# Tuning an antibody Fv against a DUF1330 protein

A histidine with a glutamate close by on either side marked this mostly helical site on a DUF1330 domain-containing protein from Rhodobacterales. The binder was an antibody Fv. All structures and outcomes were computed rather than measured, with each effect drawn from a comparison of modelled interfaces.

Target: MPKGYWIAHVDVKDSKGYEDYRNAIAAPLSKFGAKFLIRGGSQEVPEGSCKARTVLIEFPNLTAAKLCYESHEYQEAKTIRNKYSVADVIIVEGH

Starting Fv: VH: QVQLQQSGAELVRPGTSVKVSCKASGYTFTGYFMQWIKQRPGQGLEWIGVILSKNGLSDYNANFKGKATLTADKSSSIVYMQLSSLTSDDSAVYFCARDGPKGVDVIDYWGQGTTLTVSS VL: DVVMTQTPLSLPVSLGDQASISCSSSQSLLKFGGIELLHWYLQKPGQSPKLLIYKVSNLFSGVPDRFSGSGSGTYFTLKISRVEAEDLGVYFCSQSTHPPQTFGGGTKLEIK

Predicted starting complex, target first:
């Protein structure tokens, strides 16, 4: 069964406030079997442009990734993320 | 008041299918997950799966994949669970249960239960 | 799947006694910075389960303060400081730190 992924590109405006978002997502990520594969590691952008921080989260399947995003608990955490950062978030099925 | 009203008891033969309903009221139906949980007599609780009422996306315990199918009708605020290829091991009480605002899998309201008896 | 083991299976008490129920997990329930998704339910005879305690130690709305929850890692405890008749029934713990959600086998709190 193909895995599901969140790919996020994020510009953090307030790193202290963004930490509240990181704490708030722990429960829904845990419930849906999330695993961080990339969490703000060093990056280069040889072509095009993207935001400064990349996050890659793997889920057991695409449905789990979607359910996590749409959970009430994650949607509340998203309001915190929107206050302290600007993000592009992609939910995609793996190979 | 949050209420989950389940359909009545079922007595069915092996090899058939059954569809159990759970009517929700007293909250914004599309805003919450609905869980389904199995309880056999004298035994513990077993998680079957979850459905997002908004769009019908569902995920299942591996033990119930191919056995249980969850659907939702948001116009009537009803969630359904269909159990297929019934055997005596499927005889149990089945609960629908809502995830509450305190977190995922923090189940704050349960239906009254639907007893399923599978006998030949 | 994470196996949740409850002890004891049956707990006979007199009204007014303290009661203590244990729940252990086959894996640590600490994940993502120490969040522990361990919950307690009470099922009275002929009824559906009802939430008592969520996330280890948080009392659900309307639950009396004679109930308390504690623990960490793989070992968790629910305590009742003074048992009342309305507390009788079967107590279940559950975990959702590691999918799928799993439940303990239950502890029956009953009168001696």
């Amino acid at each position: 069964m193909p895995k599901g992924y969140w790919i996020a590109h994020v510009d953090v405006k307030d790193s202290k406030g963004y930490e509240d978002y990181r704490n708030a997502i722990a429960a829904p990520l845990s419930k849906f079997g999330a695993k961080f594969l990339i969490r703000g590691g060093s990056q280069e952008v040889p072509e095009g442009s993207c935001k400064a921080r990349t996050v890659l989260i793997e889920f057991p399947n695409l449905t789990a990734a979607k359910l996590c995003y749409e959970s009430h608990e994650y949607q509340e955490a998203k309001t915190i993320r929107n206050k302290y950062s600007v993000a592009d978030v992609i939910i995609v099925e793996g190979h | 008041q949050v209420q989950l009203q389940q359909s009545g008891a079922e007595l069915v033969r092996p090899g058939t299918s059954v569809k159990v309903s759970c009517k929700a009221s007293g909250y914004t139906f599309t805003g919450y997950f609905m869980q389904w949980i199995k309880q056999r007599p004298g035994q513990g609780l077993e998680w079957i799966g979850v459905i997002l009422s908004k769009n019908g996306l569902s995920d299942y315990n591996a033990n119930f994949k191919g056995k249980a199918t969850l659907t939702a009708d948001k116009s009537s605020s009803i969630v359904y669970m269909q159990l297929s290829s019934l055997t005596s091991d499927d005889s149990a009480v089945y609960f629908c249960a809502r995830d509450g605002p305190k977190g995922v899998d923090v189940i704050d309201y349960w239906g009254q239960g639907t007893t399923l008896t599978v006998s030949s | 799947d994470v196996v949740m083991t409850q002890t004891p299976l049956s707990l006979p008490v007199s009204l007014g006694d303290q009661a203590s129920i244990s729940c252990s997990s086959s894996q640590s329930l600490l994940k993502f910075g120490g969040i522990e998704l361990l919950h307690w339910y009470l099922q009275k005879p002929g009824q559906s389960p009802k939430l008592l305690i969520y996330k280890v130690s948080n009392l659900f709305s309307g639950v009396p303060d004679r109930f308390s929850g504690s623990g960490s890692g793989t070992y968790f405890t629910l305590k009742i400081s003074r048992v009342e008749a309305e507390d009788l029934g079967v107590y279940f713990c559950s975990q959702s730190t590691h999918p799928p959600q799993t439940f303990g086998g239950g502890t029956k709190l009953e009168i001696k």

Binder residues are labelled VH or VL and numbered sequentially along each chain, not by an antibody scheme; unlabelled residues belong to the target. Each trial modified the parent, the best design up to that point.

Trial 1. With VH p.Asn55His and VH p.Ser58Tyr, the Fv was predicted to perform far worse than the parent. In CDR-H2, VH Asn55 had made no steady contact and VH Ser58 had only grazed Thr63 and Leu67. The larger rings may have crowded the loop, but the variant had no reliable pose to inspect.

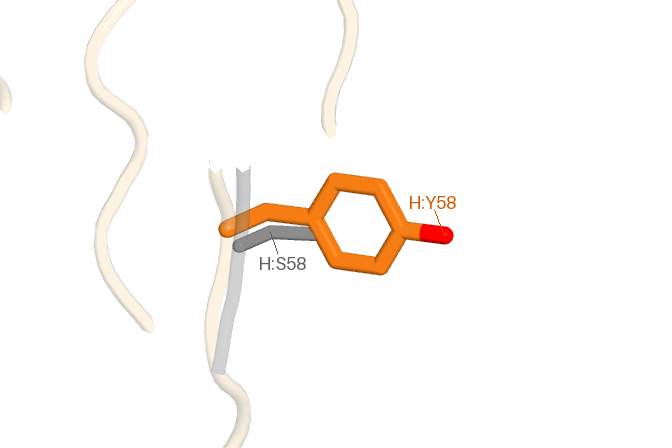
VH p.Ser58Tyr, with the old side chain gray and the new one orange; target residues, blue in these close-ups, are too distant to appear. Throughout, dashed lines are the polar contacts of just the one model drawn; some don't hold up in repeat predictions, and the text doesn't count them.

Trial 2. VH p.Ser58Arg with VL p.Thr97Arg was expected to make binding much weaker. VL Thr97, in CDR-L3, had formed a backbone hydrogen bond to Ser30. Two long, positive side chains were perhaps hard to accommodate, though the model could not place the complex with confidence.

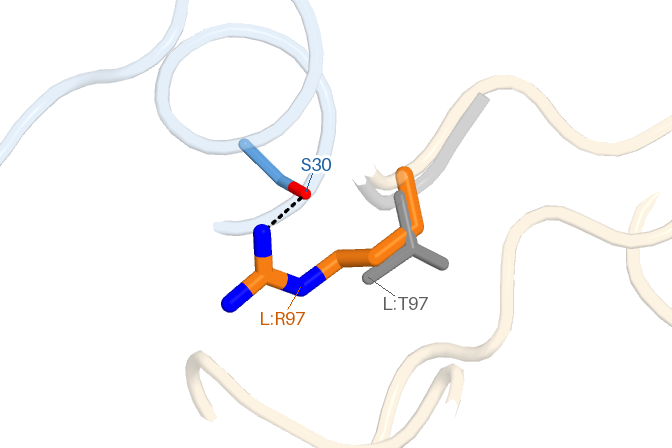
VL p.Thr97Arg beside target Ser30.

Trial 3. The computed outcome of VH p.Ser58Pro with VL p.Lys31Phe was a greatly destabilized complex. VL Lys31, in CDR-L1, had rested against Ser30. Proline restricts the backbone and phenylalanine lacks lysine's polar tip, but no dependable pose emerged to show whether either mattered.

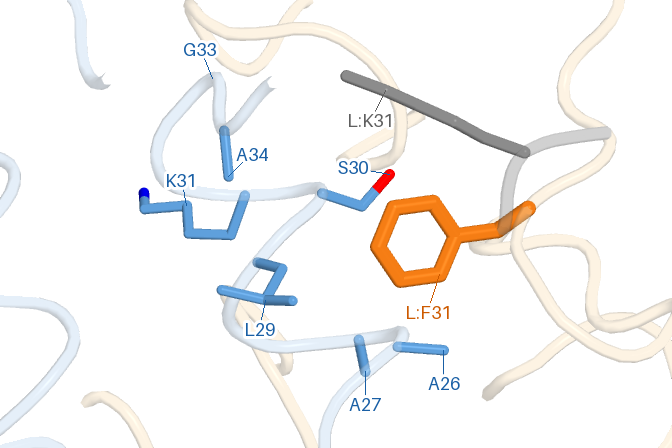
VL p.Lys31Phe laid onto the parent's pose, near target Ser30, Gly33 and Ala34.

Trial 4. When VH p.Gly31Asn with VH p.Leu57Val was compared with the parent, its predicted binding was judged far worse. VH Gly31 had brushed His72, while VH Leu57 had lain against Lys66 and Leu67. Valine may have been too short for that patch, though the new pose was uncertain.

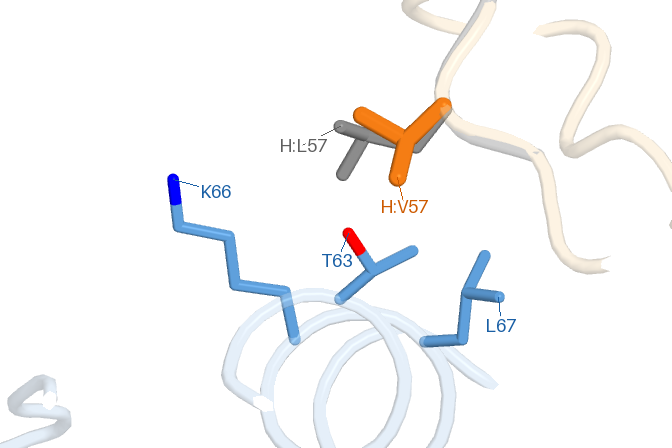
VH p.Leu57Val laid onto the parent's pose, near target Thr63, Lys66 and Leu67.

Trial 5. For VH p.Lys54Tyr with VL p.Ile35Leu, p.Ser96Thr and p.Pro99Ala, modelled binding worsened sharply. VH Lys54 and VL Ser96 had been marginal contacts. VL Ile35, however, had covered Ala26 and Ala27, and VL Pro99 had fitted against Lys31, Phe32 and Gly33. Reshaping these contacts might have spoiled the fit, but there was no trustworthy pose to check.

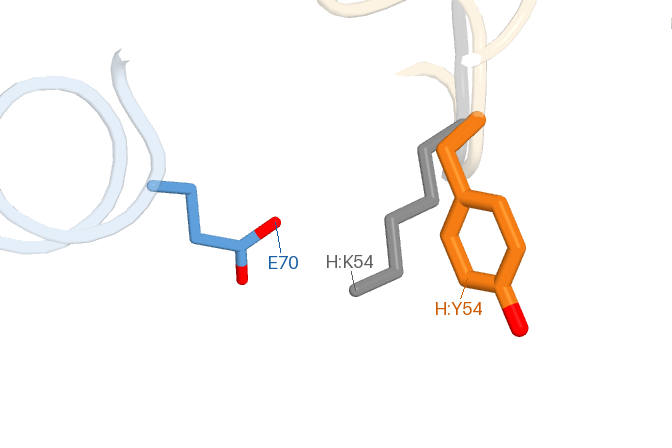
VH p.Lys54Tyr laid onto the parent's pose, near target Glu70.

Trial 6. The predicted verdict on VH p.Asp59Ile and p.Gly103Arg with VL p.Ile35Gly and p.Thr97Tyr was greatly reduced binding. VH Asp59 had skimmed Asn61, Thr63 and Leu67, and VH Gly103 had skimmed Glu73. Glycine removed the VL side chain covering Ala26 and Ala27, while arginine and tyrosine added bulk. With no settled pose, the cause stayed open.

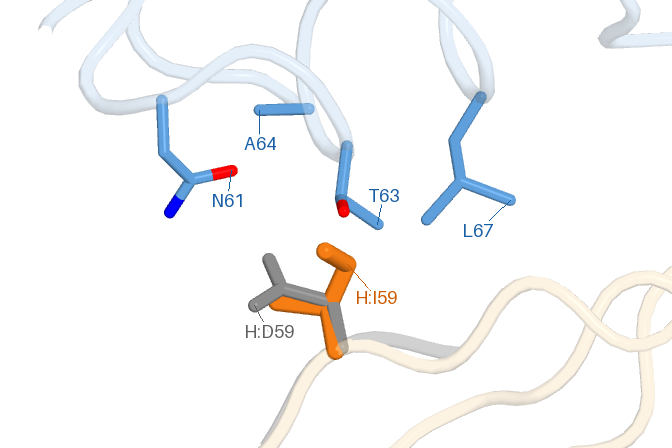
VH p.Asp59Ile laid onto the parent's pose, near target Asn61, Thr63 and Leu67.

Trial 7. Against the target, the VH p.Gly31Ser and p.Asp105Phe variant was predicted to outperform the parent. VH Ser31 only brushed His72, as glycine had. In CDR-H3, VH Phe105 took over the aspartate's contact with Lys31, and its ring plausibly suited the lysine's hydrocarbon stem. VH Gly100 also gained a backbone hydrogen bond to His72. Both substitutions were carried forward.

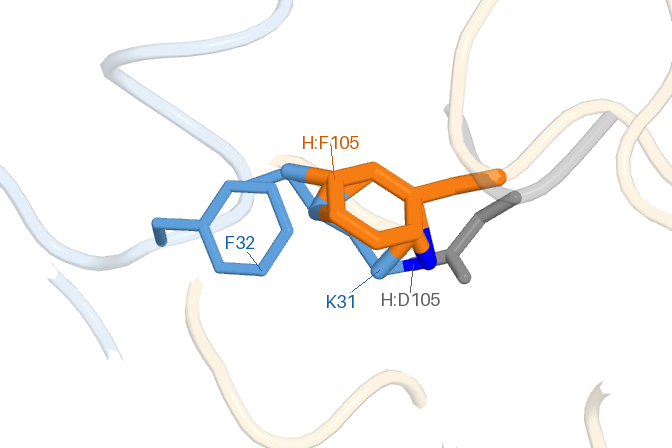
VH p.Asp105Phe beside target Lys31 and Phe32.

Trial 8. There was reason to expect far weaker binding from VL p.Lys31Leu with VL p.Ser96Tyr. In this parent, VL Lys31 lay against Ser30 and donated a hydrogen bond to the Ala34 backbone, which leucine's side chain cannot do. VL Ser96 had sat against Lys31, where tyrosine may have lacked room. No credible pose was found.

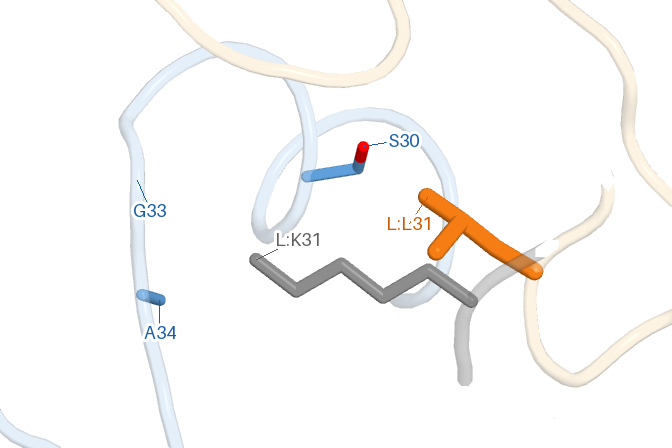
VL p.Lys31Leu near target Ser30, Gly33 and Ala34.

Trial 9. VH p.Ser31Asn with VL p.Phe32Met was computed to destabilize the complex severely. VH Ser31 had hardly reached His72, whereas VL Phe32 had spread across Ala26, Leu29, Ser30, Ala34 and Phe36. Flexible methionine may have been a poor replacement for a flat ring, but the pose was unresolved, and VH Asn31 had also featured in trial 4's loss.

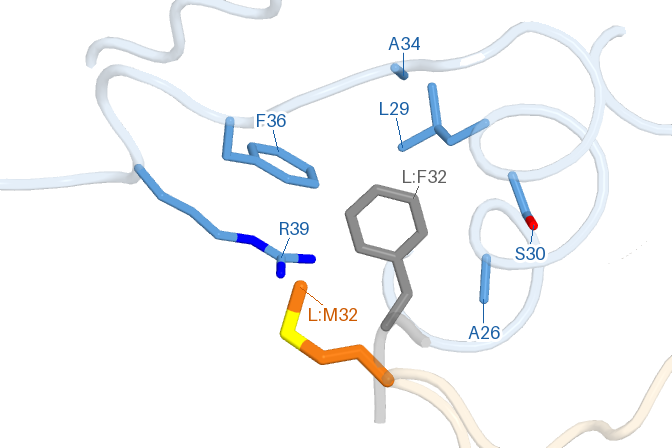
VL p.Phe32Met near target Ala26, Leu29, Ser30, Ala34 and Phe36.

Trial 10. The variant with VH p.Leu52Ser and p.Lys102Gly was judged a better predicted binder than the parent. VH Leu52 had pressed against Glu70; serine hydrogen-bonded to it, a seemingly better match for a carboxylate. VH Gly102 lightly touched Lys31 and Glu73, where lysine had held no steady contact. VH Phe33 shifted from Phe32 toward Glu70, and VL Lys55 lost its salt bridge to Glu73. Both substitutions were kept.

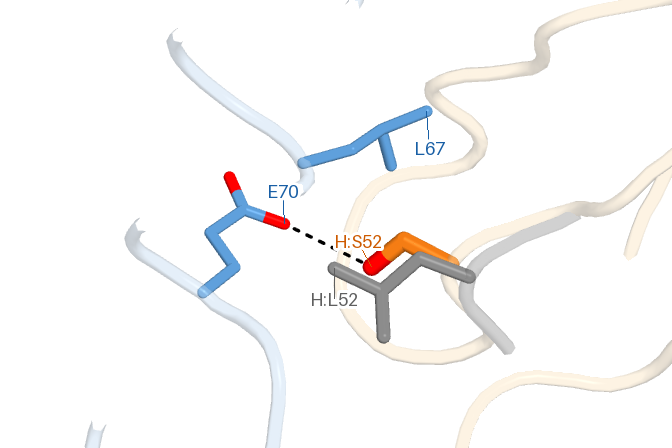
VH p.Leu52Ser beside target Leu67 and Glu70.

Trial 11. With VH p.Asn55Ser and VL p.Ser96Ala, predicted binding worsened. VH Asn55 had by now acquired a hydrogen bond to Glu70, which serine preserved, and VL Ala96 grazed Ser30 and Lys31 as before. Elsewhere, VH Asp99 gained a salt bridge to Lys31, while VH Val104 lost its hold on Lys31 and Phe32. The substituted residues' own contacts did not explain the decline.

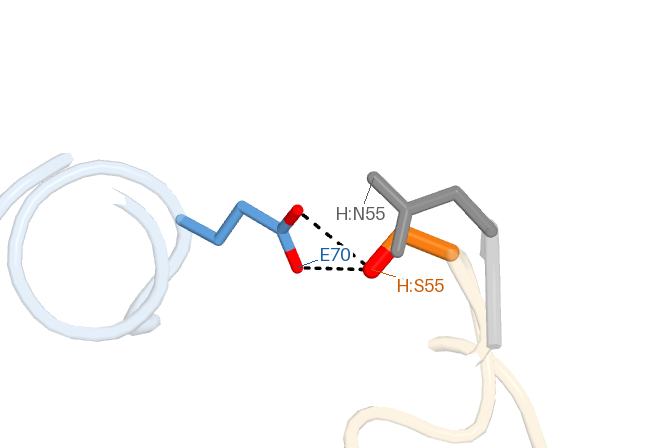
VH p.Asn55Ser beside target Glu70.

Trial 12. The verdict on VH p.Ser31Asp with p.Tyr32Glu was essentially unchanged binding in the model. VH Tyr32 had leaned on His72 and VH Ser31 had brushed it, but neither acid kept a steady contact. A new VH Asp59 hydrogen bond to Asn61 and the restored VL Lys55 salt bridge to Glu73 may have compensated. The parent stayed.

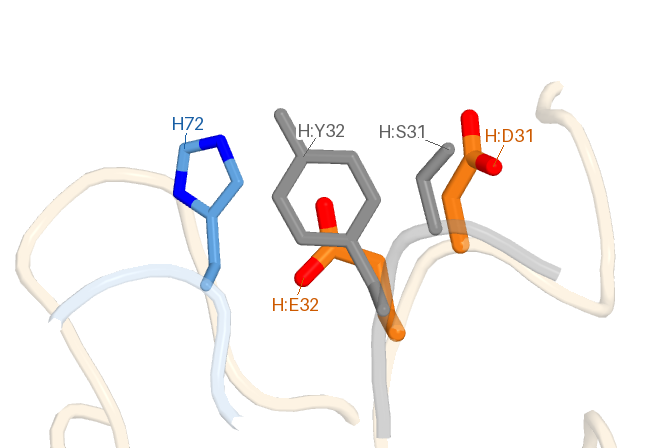
VH p.Ser31Asp and p.Tyr32Glu near target His72.

Trial 13. Carrying VH p.Phe33His and VL p.Gly34Ile, p.Ser96Ala and p.Gln101Glu, the Fv was predicted to do better than the parent. In CDR-H1, VH His33 kept the old ring's contacts with Leu67, Glu70 and Ser71 and added a hydrogen bond to the Leu67 backbone. VL Ile34 reached Asn23 and Ala26, which glycine had not. VL Ala96 remained marginal, and VL Glu101 made no steady contact. The first two substitutions offered the likeliest explanation, though none was isolated. All four went forward.

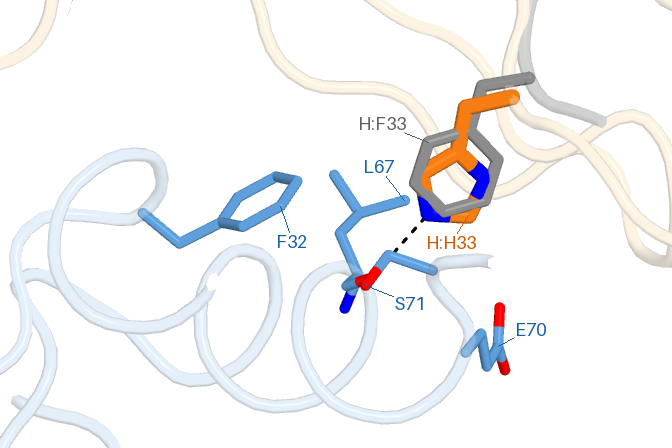
VH p.Phe33His among target Phe32, Leu67, Glu70 and Ser71.

Trial 14. VH p.Val50Thr with p.Leu57Tyr was expected to weaken binding greatly. VH Val50 had just reached Leu67, and VH Leu57 had nestled against Thr63, Lys66 and Leu67. No convincing pose formed. Together with the valine in trial 4, this suggested that leucine's size suited the patch, although both trials included another substitution.

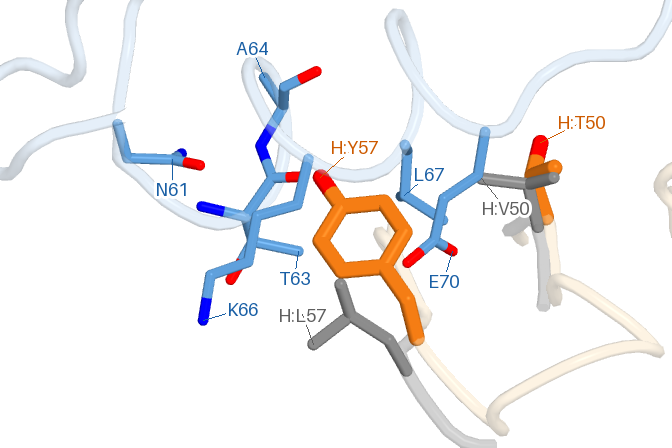
VH p.Leu57Tyr and p.Val50Thr laid onto the parent's pose, near target Thr63, Lys66 and Leu67.

Trial 15. The modelled outcome of VH p.Phe105Asp with VL p.Phe32Val was a less stable complex. VH Phe105 had contacted Ala27, Pro28 and Glu73. Aspartate lost Pro28 and, despite a backbone hydrogen bond to Lys31, put a negative charge near Glu73. VL Val32 retained none of the ring's contacts with Ala26, Leu29, Ser30 and Phe36. Repulsion and lost packing could both have contributed.

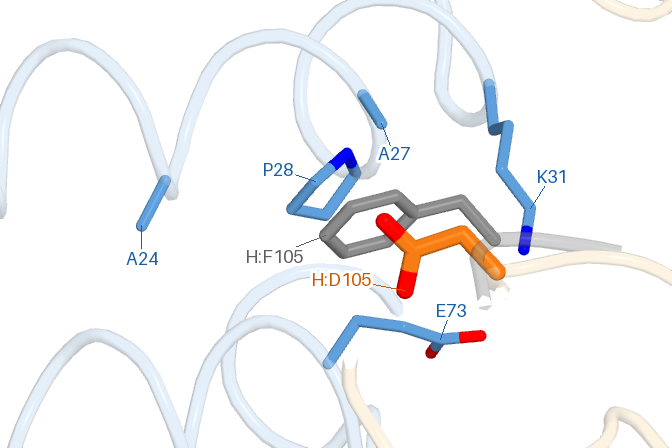
VH p.Phe105Asp near target Ala27, Pro28, Lys31 and Glu73.

Trial 16. Set against the parent, VH p.Asn55Ser with VL p.Thr97Ser was judged better in predicted binding. VH Ser55 preserved the hydrogen bond to Glu70, while VL Ser97 gave up the backbone hydrogen bond to Ser30 and only grazed it. These contacts did not explain the gain. VH Ser55 had been part of a loss in trial 11, so the accompanying residues probably mattered. Both substitutions were kept.

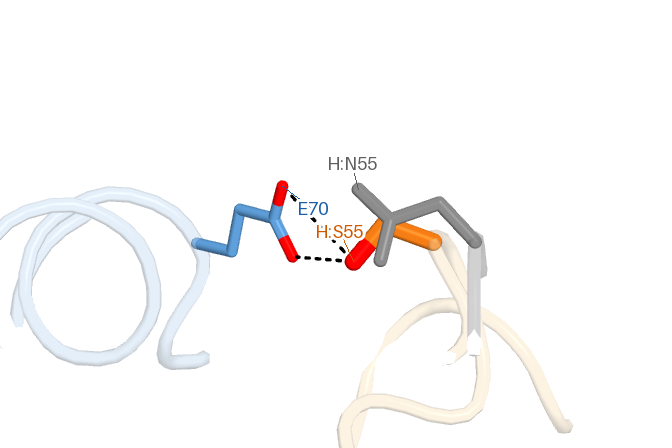
VH p.Asn55Ser next to target Glu70.

Trial 17. For VH p.Ser58Ala with p.Pro101Ala, computed binding held about steady. VH Ala58 skimmed Thr63 and Leu67 as serine had, and VH Ala101 brushed His72 but no longer Glu73. Small side chains appeared tolerable at these peripheral positions, and the parent was retained.

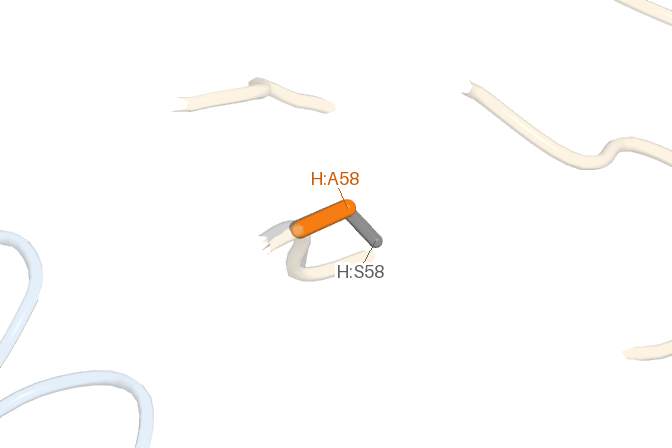
VH p.Ser58Ala, with no target residue close enough to be drawn.

The best design came from trial 16. It combined the substitutions of trials 7, 10, 13 and 16, had a confidently modelled interface, and was predicted to bind far better than the starting Fv.

Final Fv: VH: QVQLQQSGAELVRPGTSVKVSCKASGYTFTSYHMQWIKQRPGQGLEWIGVISSKSGLSDYNANFKGKATLTADKSSSIVYMQLSSLTSDDSAVYFCARDGPGGVFVIDYWGQGTTLTVSS VL: DVVMTQTPLSLPVSLGDQASISCSSSQSLLKFGIIELLHWYLQKPGQSPKLLIYKVSNLFSGVPDRFSGSGSGTYFTLKISRVEAEDLGVYFCSQASHPPETFGGGTKLEIK

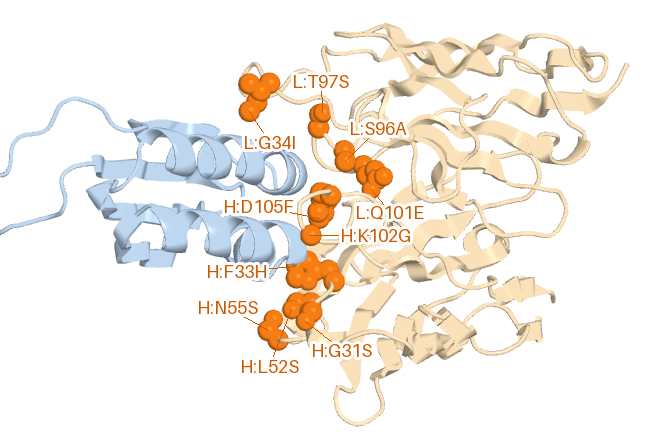
The final complex, with the target pale blue, the binder pale orange and side chains that differ from the start as orange spheres.

The predictions favored hydrophobic cover from Asn23 to Phe36: an aromatic ring at VL Phe32, aliphatic side chains at VL Ile34, Ile35 and Leu37, and VL Pro99 against Phe32 and Gly33. VH Phe105 lay across Lys31, Phe32 and Glu73, and mid-sized VH Leu57 fitted Lys66 and Leu67. Around Glu70 they favored compact hydrogen-bond donors, with VH Ser52 and Ser55 meeting the carboxylate and VH His33 reaching the Leu67 backbone. His72 bonded to VH Tyr32 and the VH Gly102 backbone, although the tyrosine appeared replaceable.

The predictions argued against replacing VL Phe32 or VH Leu57, putting a hydrophobic residue in place of VL Lys31, and adding bulk at VH Ser58 or at VL positions 96 and 97. Acids near Glu73 also looked unhelpful, though VH Asp99 remained close to it. Because substitutions always came in groups, each preference was an inference about a modelled interface.